Substitutions in a minibinder against amidophosphoribosyltransferase

The target was amidophosphoribosyltransferase from Lactobacillaceae, possibly a single domain of the protein.

Target sequence: MRWGDAWVNHAIFPYDAVLKAYMQQYKFQGDYRLRVVMQPYIRRALARETYDVLVPIPVTAGTWLTRGFNQVTGWLTDQPFQQVLTVDDAHKPRPQSSKTRQERLRSPQPFQLAPAAEKILPNQHVLLLDDVYTTGRTLRHAAAQIYLGGAKAVTSLTLAR

Starting minibinder sequence: SEAEKLVKQLDVIAKNWNRSKRRYQRAKRRLAESGDEEDEEEIERSLDLMAKDMRKALKLSDKLRDTGDPEIVQKVLDKFLDKMLQ

Computed backbone of the complex, before any changes:
Amino acid sequence: MRWGDAWVNHAIFPYDAVLKAYMQQYKFQGDYRLRVVMQPYIRRALARETYDVLVPIPVTAGTWLTRGFNQVTGWLTDQPFQQVLTVDDAHKPRPQSSKTRQERLRSPQPFQLAPAAEKILPNQHVLLLDDVYTTGRTLRHAAAQIYLGGAKAVTSLTLAR
Amino acid sequence: SEAEKLVKQLDVIAKNWNRSKRRYQRAKRRLAESGDEEDEEEIERSLDLMAKDMRKALKLSDKLRDTGDPEIVQKVLDKFLDKMLQ
Repeated sequence: MRWGDAWVNHAIFPYDAVLKAYMQQYKFQGDYRLRVVMQPYIRRALARETYDVLVPIPVTAGTWLTRGFNQVTGWLTDQPFQQVLTVDDAHKPRPQSSKTRQERLRSPQPFQLAPAAEKILPNQHVLLLDDVYTTGRTLRHAAAQIYLGGAKAVTSLTLAR
Repeated sequence: SEAEKLVKQLDVIAKNWNRSKRRYQRAKRRLAESGDEEDEEEIERSLDLMAKDMRKALKLSDKLRDTGDPEIVQKVLDKFLDKMLQ
């Protein structure tokens, strides 16, 4: 399936100054208790979505070790989800200024399918869940892996855009 | 006006948020030094207050957007962000 022709992303909030303040404290300062702010909004939004499988965007092992949680799954309470994607620190862009302009424009695929994906994804409508939609690059990369796993359709929900 | 009332309410939220944030930061520092259970409880209480203030801010920003002038709304919310991130 071509990216963009059938892709639907719903966002709960505009990514305004209030959302930026929240994300600064919750995600970037790592204050896990603040997840409760968004749990009712995510619950309501998910109840309005049609999908077979919910897939939160993963964090790297390095992020898990330093921050201690996935900011996206922190918003889930009793909604079932599947961890069919992984990402490791080796796929992160290098932060150094030594990168050429061409290297910055060529974004490698950061996600891999987890072993469980082959039993979960075939013929499913997958809803991807992420925090902020900017260019859609993260979701496009995740969707590509989800389709390789045999999914029939991919849509997304983000907290903000 | 209605917009001016919403701006004043956002200012109050920013002050309360920063007060709770300072409480949280002090308790977090004390916990690192002493490991006292009271500091863990203060961390949880102060973060709960911050969470409540953030929910109020979300509702007020939504109402402010309904007042109609996007440029004024953006300016007000940018000021609110600056106060929250100090």

All structures and effects described here are computed predictions, and none has been measured in an experiment.

The first mutant, W17L, was predicted to strengthen binding relative to the starting design. In the binder's first helix, W17 had rested against Q25 of the target, whereas the smaller leucine made no lasting contact. On the second helix, the binder's L47 and M54 both gained contact with the target's L34, although M54 lost touch with the target's A21. Removing the bulky ring may have let the second helix settle more closely against this nonpolar surface. The mutant became the incumbent, the best design so far and the basis for the next substitution.

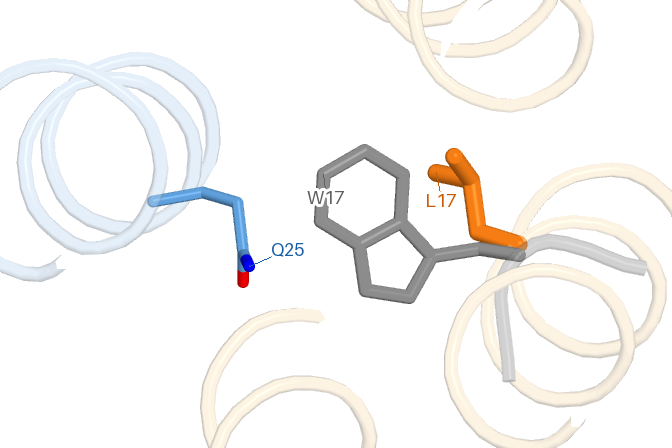
W17L is shown near the target's Q25, with the old side chain in gray, the new one in orange and target residues in blue. Dashes in these pictures mark polar contacts in a single prediction; the text follows the consensus of the predictions, so the two can differ.

M54A, in the second helix, scored far below the incumbent. The methionine had lain against the target's Y22, Q25, L34 and V37, and with alanine in its place the binder could not be positioned reliably. A lone methyl group probably left too much of this largely hydrophobic patch unfilled. Methionine was retained.

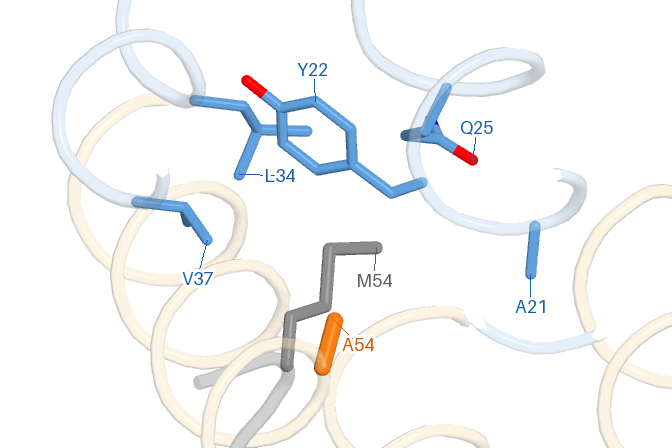
M54A is laid onto the earlier design's pose, beside the target's A21, Y22, Q25, L34 and V37.

Binding was predicted to weaken sharply with R65N. From the far end of the second helix, R65 had touched the target's P14 and D16 and formed a salt bridge with the latter. Asparagine kept only a hydrogen bond to D16. The binder also shifted, so that its E44 lost both contact and a salt bridge with the target's R33, and its L47 left the target's L34. The long, positively charged arginine appeared to anchor the whole pose, and it was kept.

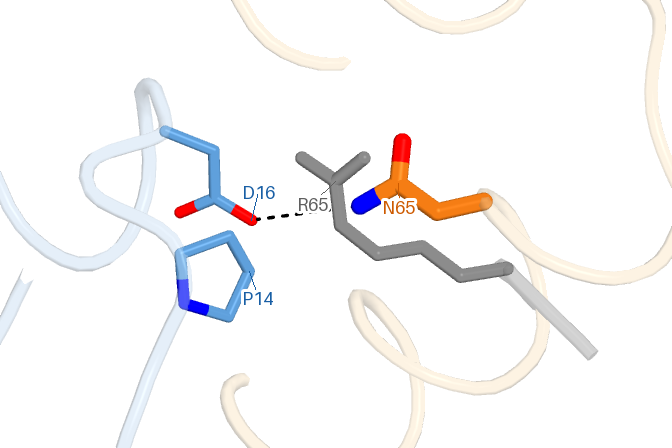
R65N is shown with the target's P14 and D16.

L77Y, in the third helix, was computed to be highly unfavorable. Leucine had sat against the target's D16. Tyrosine preserved that contact, added a hydrogen bond to D16 and reached the target's A17, while the binder's distant E44 lost its close contact with the target's R33. These changes do not readily explain so large a setback, but they show that an extra hydrogen bond need not improve a design. The incumbent stood.

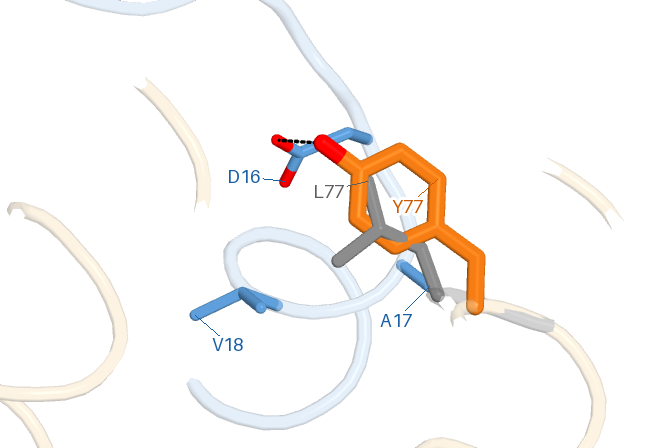
L77Y is shown with the target's D16, A17 and V18.

The next substitution, E44N, was expected to enhance affinity greatly. Early in the second helix, E44 had lain against the target's R33 and formed a salt bridge with it. Asparagine kept the contact but gave up the charge pairing, so the contacts alone do not account for the gain. One possibility is that the salt bridge was worth little, since exposed charges must shed water to pair and the binder's D48 already offered R33 a partner. This mutant became the incumbent, carrying W17L and E44N.

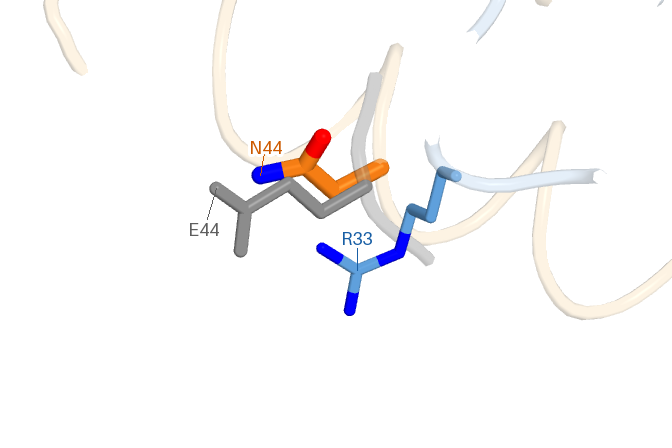
E44N is shown beside the target's R33.

D78M was predicted to weaken binding severely. The aspartate, in the third helix, had only grazed the target's A17, yet the methionine mutant had no dependable placement on the target. So marginal a contact does not explain the result. The acidic side chain may have mattered to the binder's own structure or to the charge balance at the edge of the interface, and it stayed.

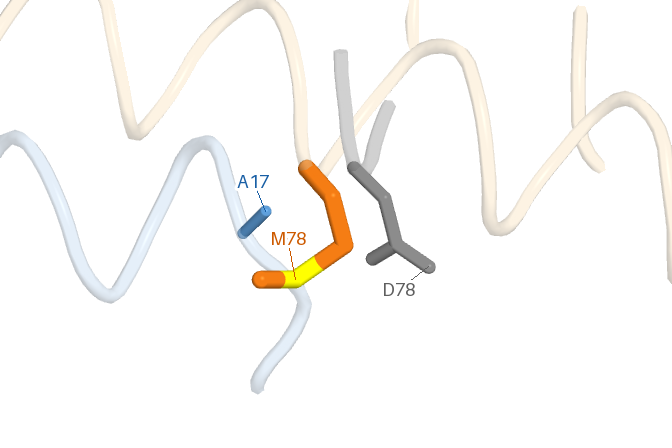
D78M is shown near the target's A17.

M54F scored above the incumbent. Methionine had been touching the target's Y22, L34 and V37. Phenylalanine kept Y22 and V37, gave up L34 and took in A21 and Q25. Together with the alanine result, this suggested that the site rewards a large hydrophobic side chain, and that a rigid, flat ring fills it better than a flexible chain. M54F joined W17L and E44N in the new incumbent.

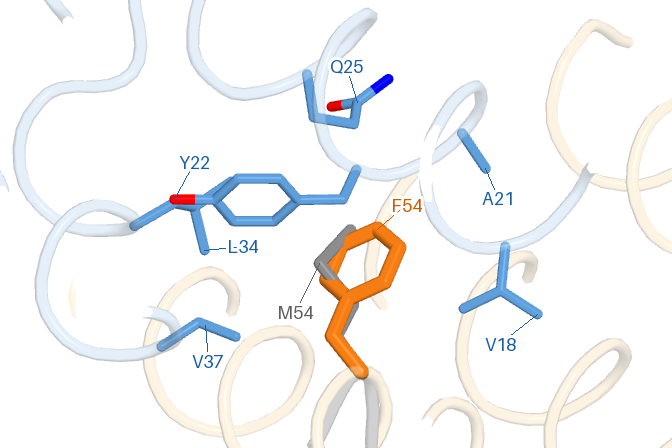
M54F is shown among the target's V18, A21, Y22, Q25, L34 and V37.

With R55V, predicted binding was essentially unchanged. In the second helix, R55 had made hydrogen bonds to the backbone of the target's V36 and V37 and had leaned against V37 and P40. Valine retained only the nonpolar contact with V37. The hydrogen bonds seemed to contribute little overall, perhaps because water could satisfy the same backbone groups. With nothing gained, the substitution was not adopted.

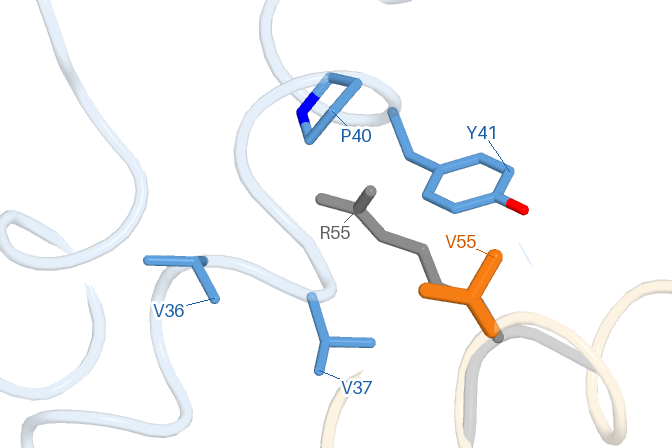
R55V is shown with the target's V36, V37, P40 and Y41.

Y24K, in the first helix, was computed to be favorable. Tyrosine had touched the target's D31 and made a hydrogen bond to it. Lysine stayed against D31, formed a salt bridge with it and added a hydrogen bond to the target's Q25. A helical turn away, the binder's K28 also paired with D31, while its R55 lost the hydrogen bond to the target's V37 backbone. Positive charge facing this acidic loop residue was the likely advantage. Y24K was carried forward with the three earlier substitutions.

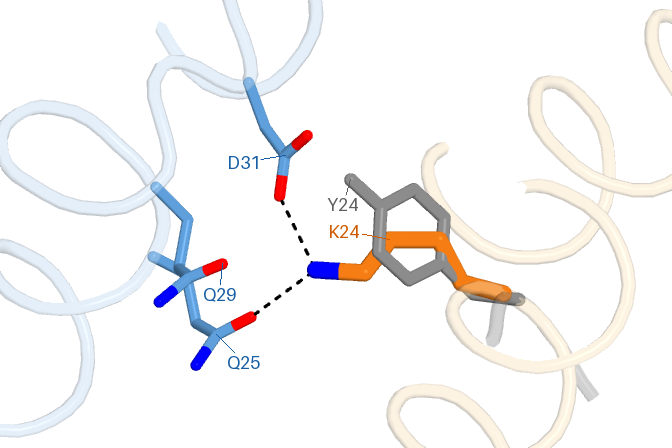
Y24K is shown with the target's Q25, Q29 and D31.

A large reduction in affinity was expected for L47R. From the second helix, leucine had nestled against the target's D31, R33 and L34. Arginine formed a salt bridge with D31 and still touched R33, but it brought its positive charge close to that of R33 and lost the contact with L34. The binder's K28 also lost its salt bridge to D31. The mutant thus seemed merely to exchange one ion pair for another, at the price of repulsion and poorer hydrophobic packing. Leucine remained.

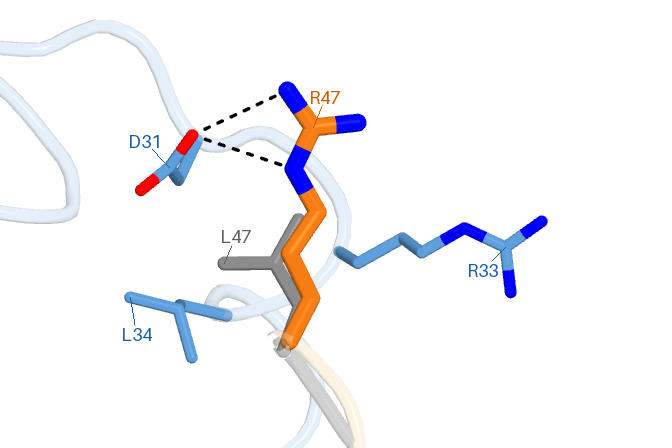
L47R is shown with the target's D31, R33 and L34.

D48M scored about level with the incumbent. The aspartate, in the second helix, had formed a salt bridge with the target's R33, whereas methionine found no consistent partner. Meanwhile the binder's N44 gained a hydrogen bond to R33, and its R55 recovered the one to the target's V37 backbone. These may have offset the loss, or the salt bridge may have been worth little to begin with. The incumbent was kept.

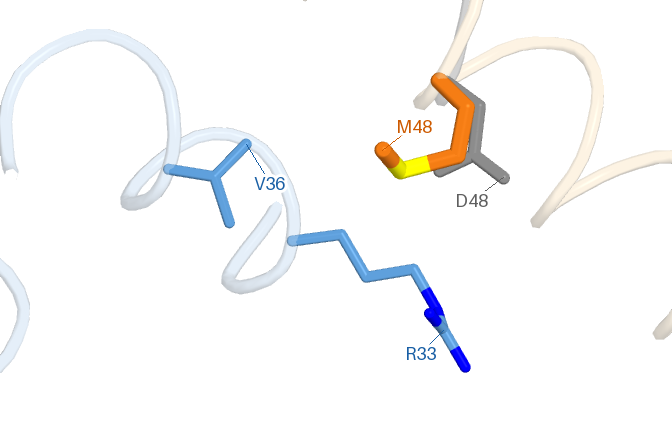
D48M is shown with the target's R33 and V36.

K59I likewise made no appreciable difference to predicted binding. At this second-helix position, both lysine and isoleucine only brushed the target's Y41, though the binder's R55 again recovered its hydrogen bond to the target's V37 backbone. The position was probably too peripheral for added hydrophobicity to pay off, and lysine stayed.

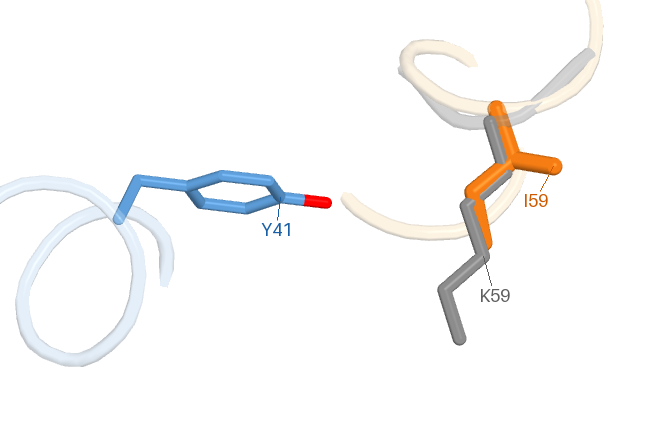
K59I is shown near the target's Y41.

A57W was predicted to weaken binding. Alanine, in the second helix, had touched the target's V18, and tryptophan did the same. The binder's R55 regained its hydrogen bond to the target's V37 backbone, but on the third helix L77 lost contact with the target's D16 and F80 with its V18. The large ring apparently crowded that helix away from the target without finding a new partner of its own. Alanine was retained.

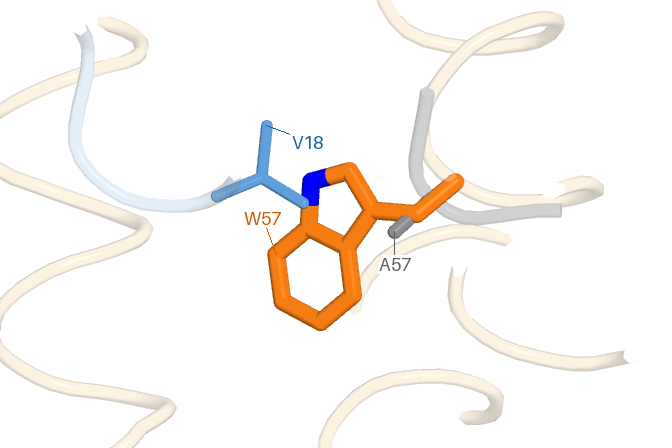
A57W is shown beside the target's V18.

F54R scored far below the incumbent. Phenylalanine had fitted against the target's A21, Y22, Q25 and V37, while the arginine mutant could not be placed with any certainty. Arginine is large, but burying its charge on this mostly nonpolar surface would probably be costly. Taken together, the variants at this position pointed to a need for both bulk and hydrophobicity, and phenylalanine was kept.

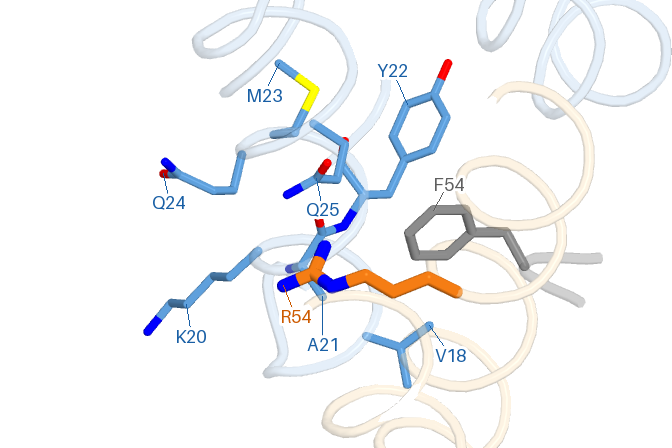
F54R is laid onto the earlier design's pose, with target residues including V18, A21, Y22 and Q25.

The effect of R55T was computed to be neutral. Arginine had made a hydrogen bond to the backbone of the target's V36 and touched V37 and P40, whereas threonine only skimmed the target's V37 and Y41. As with valine, shortening this side chain cost nothing evident, suggesting that its contacts were dispensable. The incumbent was unchanged.

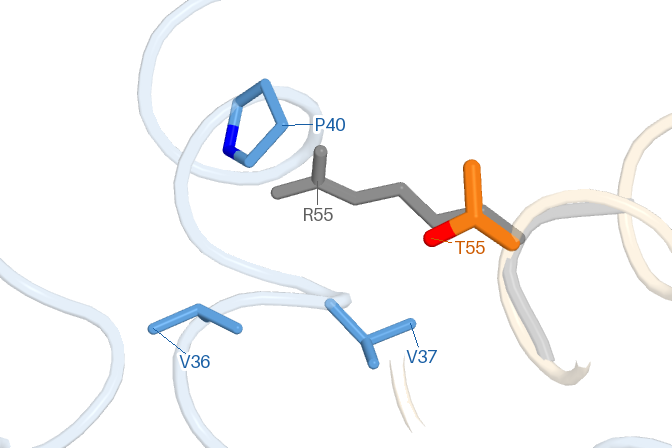
R55T is shown with the target's V36, V37 and P40.

D48H was expected to leave affinity about the same. Histidine lost the aspartate's salt bridge to the target's R33 and made no persistent contact, while the binder's N44 formed a hydrogen bond to R33. This echoed the methionine result and supported the inference that R33 could do without an acidic partner at this position. The substitution was not adopted.

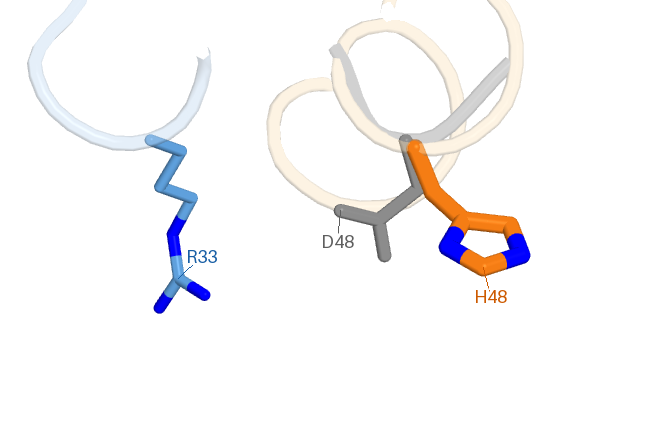
D48H is shown beside the target's R33.

The best design overall therefore combined W17L, Y24K, E44N and M54F. It scored far above the starting design, and its interface was predicted with confidence.

Final minibinder sequence: SEAEKLVKQLDVIAKNLNRSKRRKQRAKRRLAESGDEEDEEEINRSLDLMAKDFRKALKLSDKLRDTGDPEIVQKVLDKFLDKMLQ

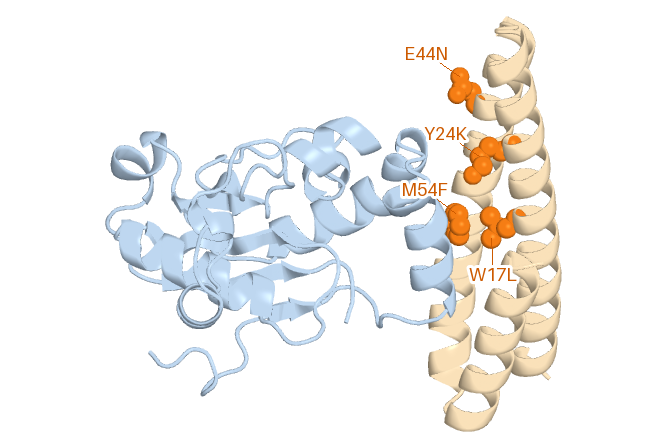
The whole final complex is shown with the target in pale blue, the binder in pale orange and the side chains that differ from the start as orange spheres.

For this target, the predictions favor a hydrophobic center with selected charges at its edges. Binder position 54 needs a large nonpolar side chain, with phenylalanine the best of those tried, against the target's A21, Y22, Q25 and V37. Leucine suits position 47 beside the target's L34, and a small residue at position 57 appears to leave room for the binder's L77 and F80 to reach the target's D16 and V18. The binder's L58 covers the target's F13, V18, M38 and Y41, and its L81 and M84 meet the target's A21, although these binder residues were never varied.

At the edges, the predictions favor arginine at binder position 65 facing the target's D16, and lysine at position 24 facing its D31 alongside the binder's K28. They prefer neutral asparagine to glutamate at position 44 and leucine to tryptophan at position 17, while positions 48, 55 and 59 tolerated the replacements tried. The changes to avoid are a tiny or charged side chain at 54, arginine at 47 next to the target's R33, bulky aromatics at 57 or 77, a short neutral residue at 65, and methionine in place of the binder's D78.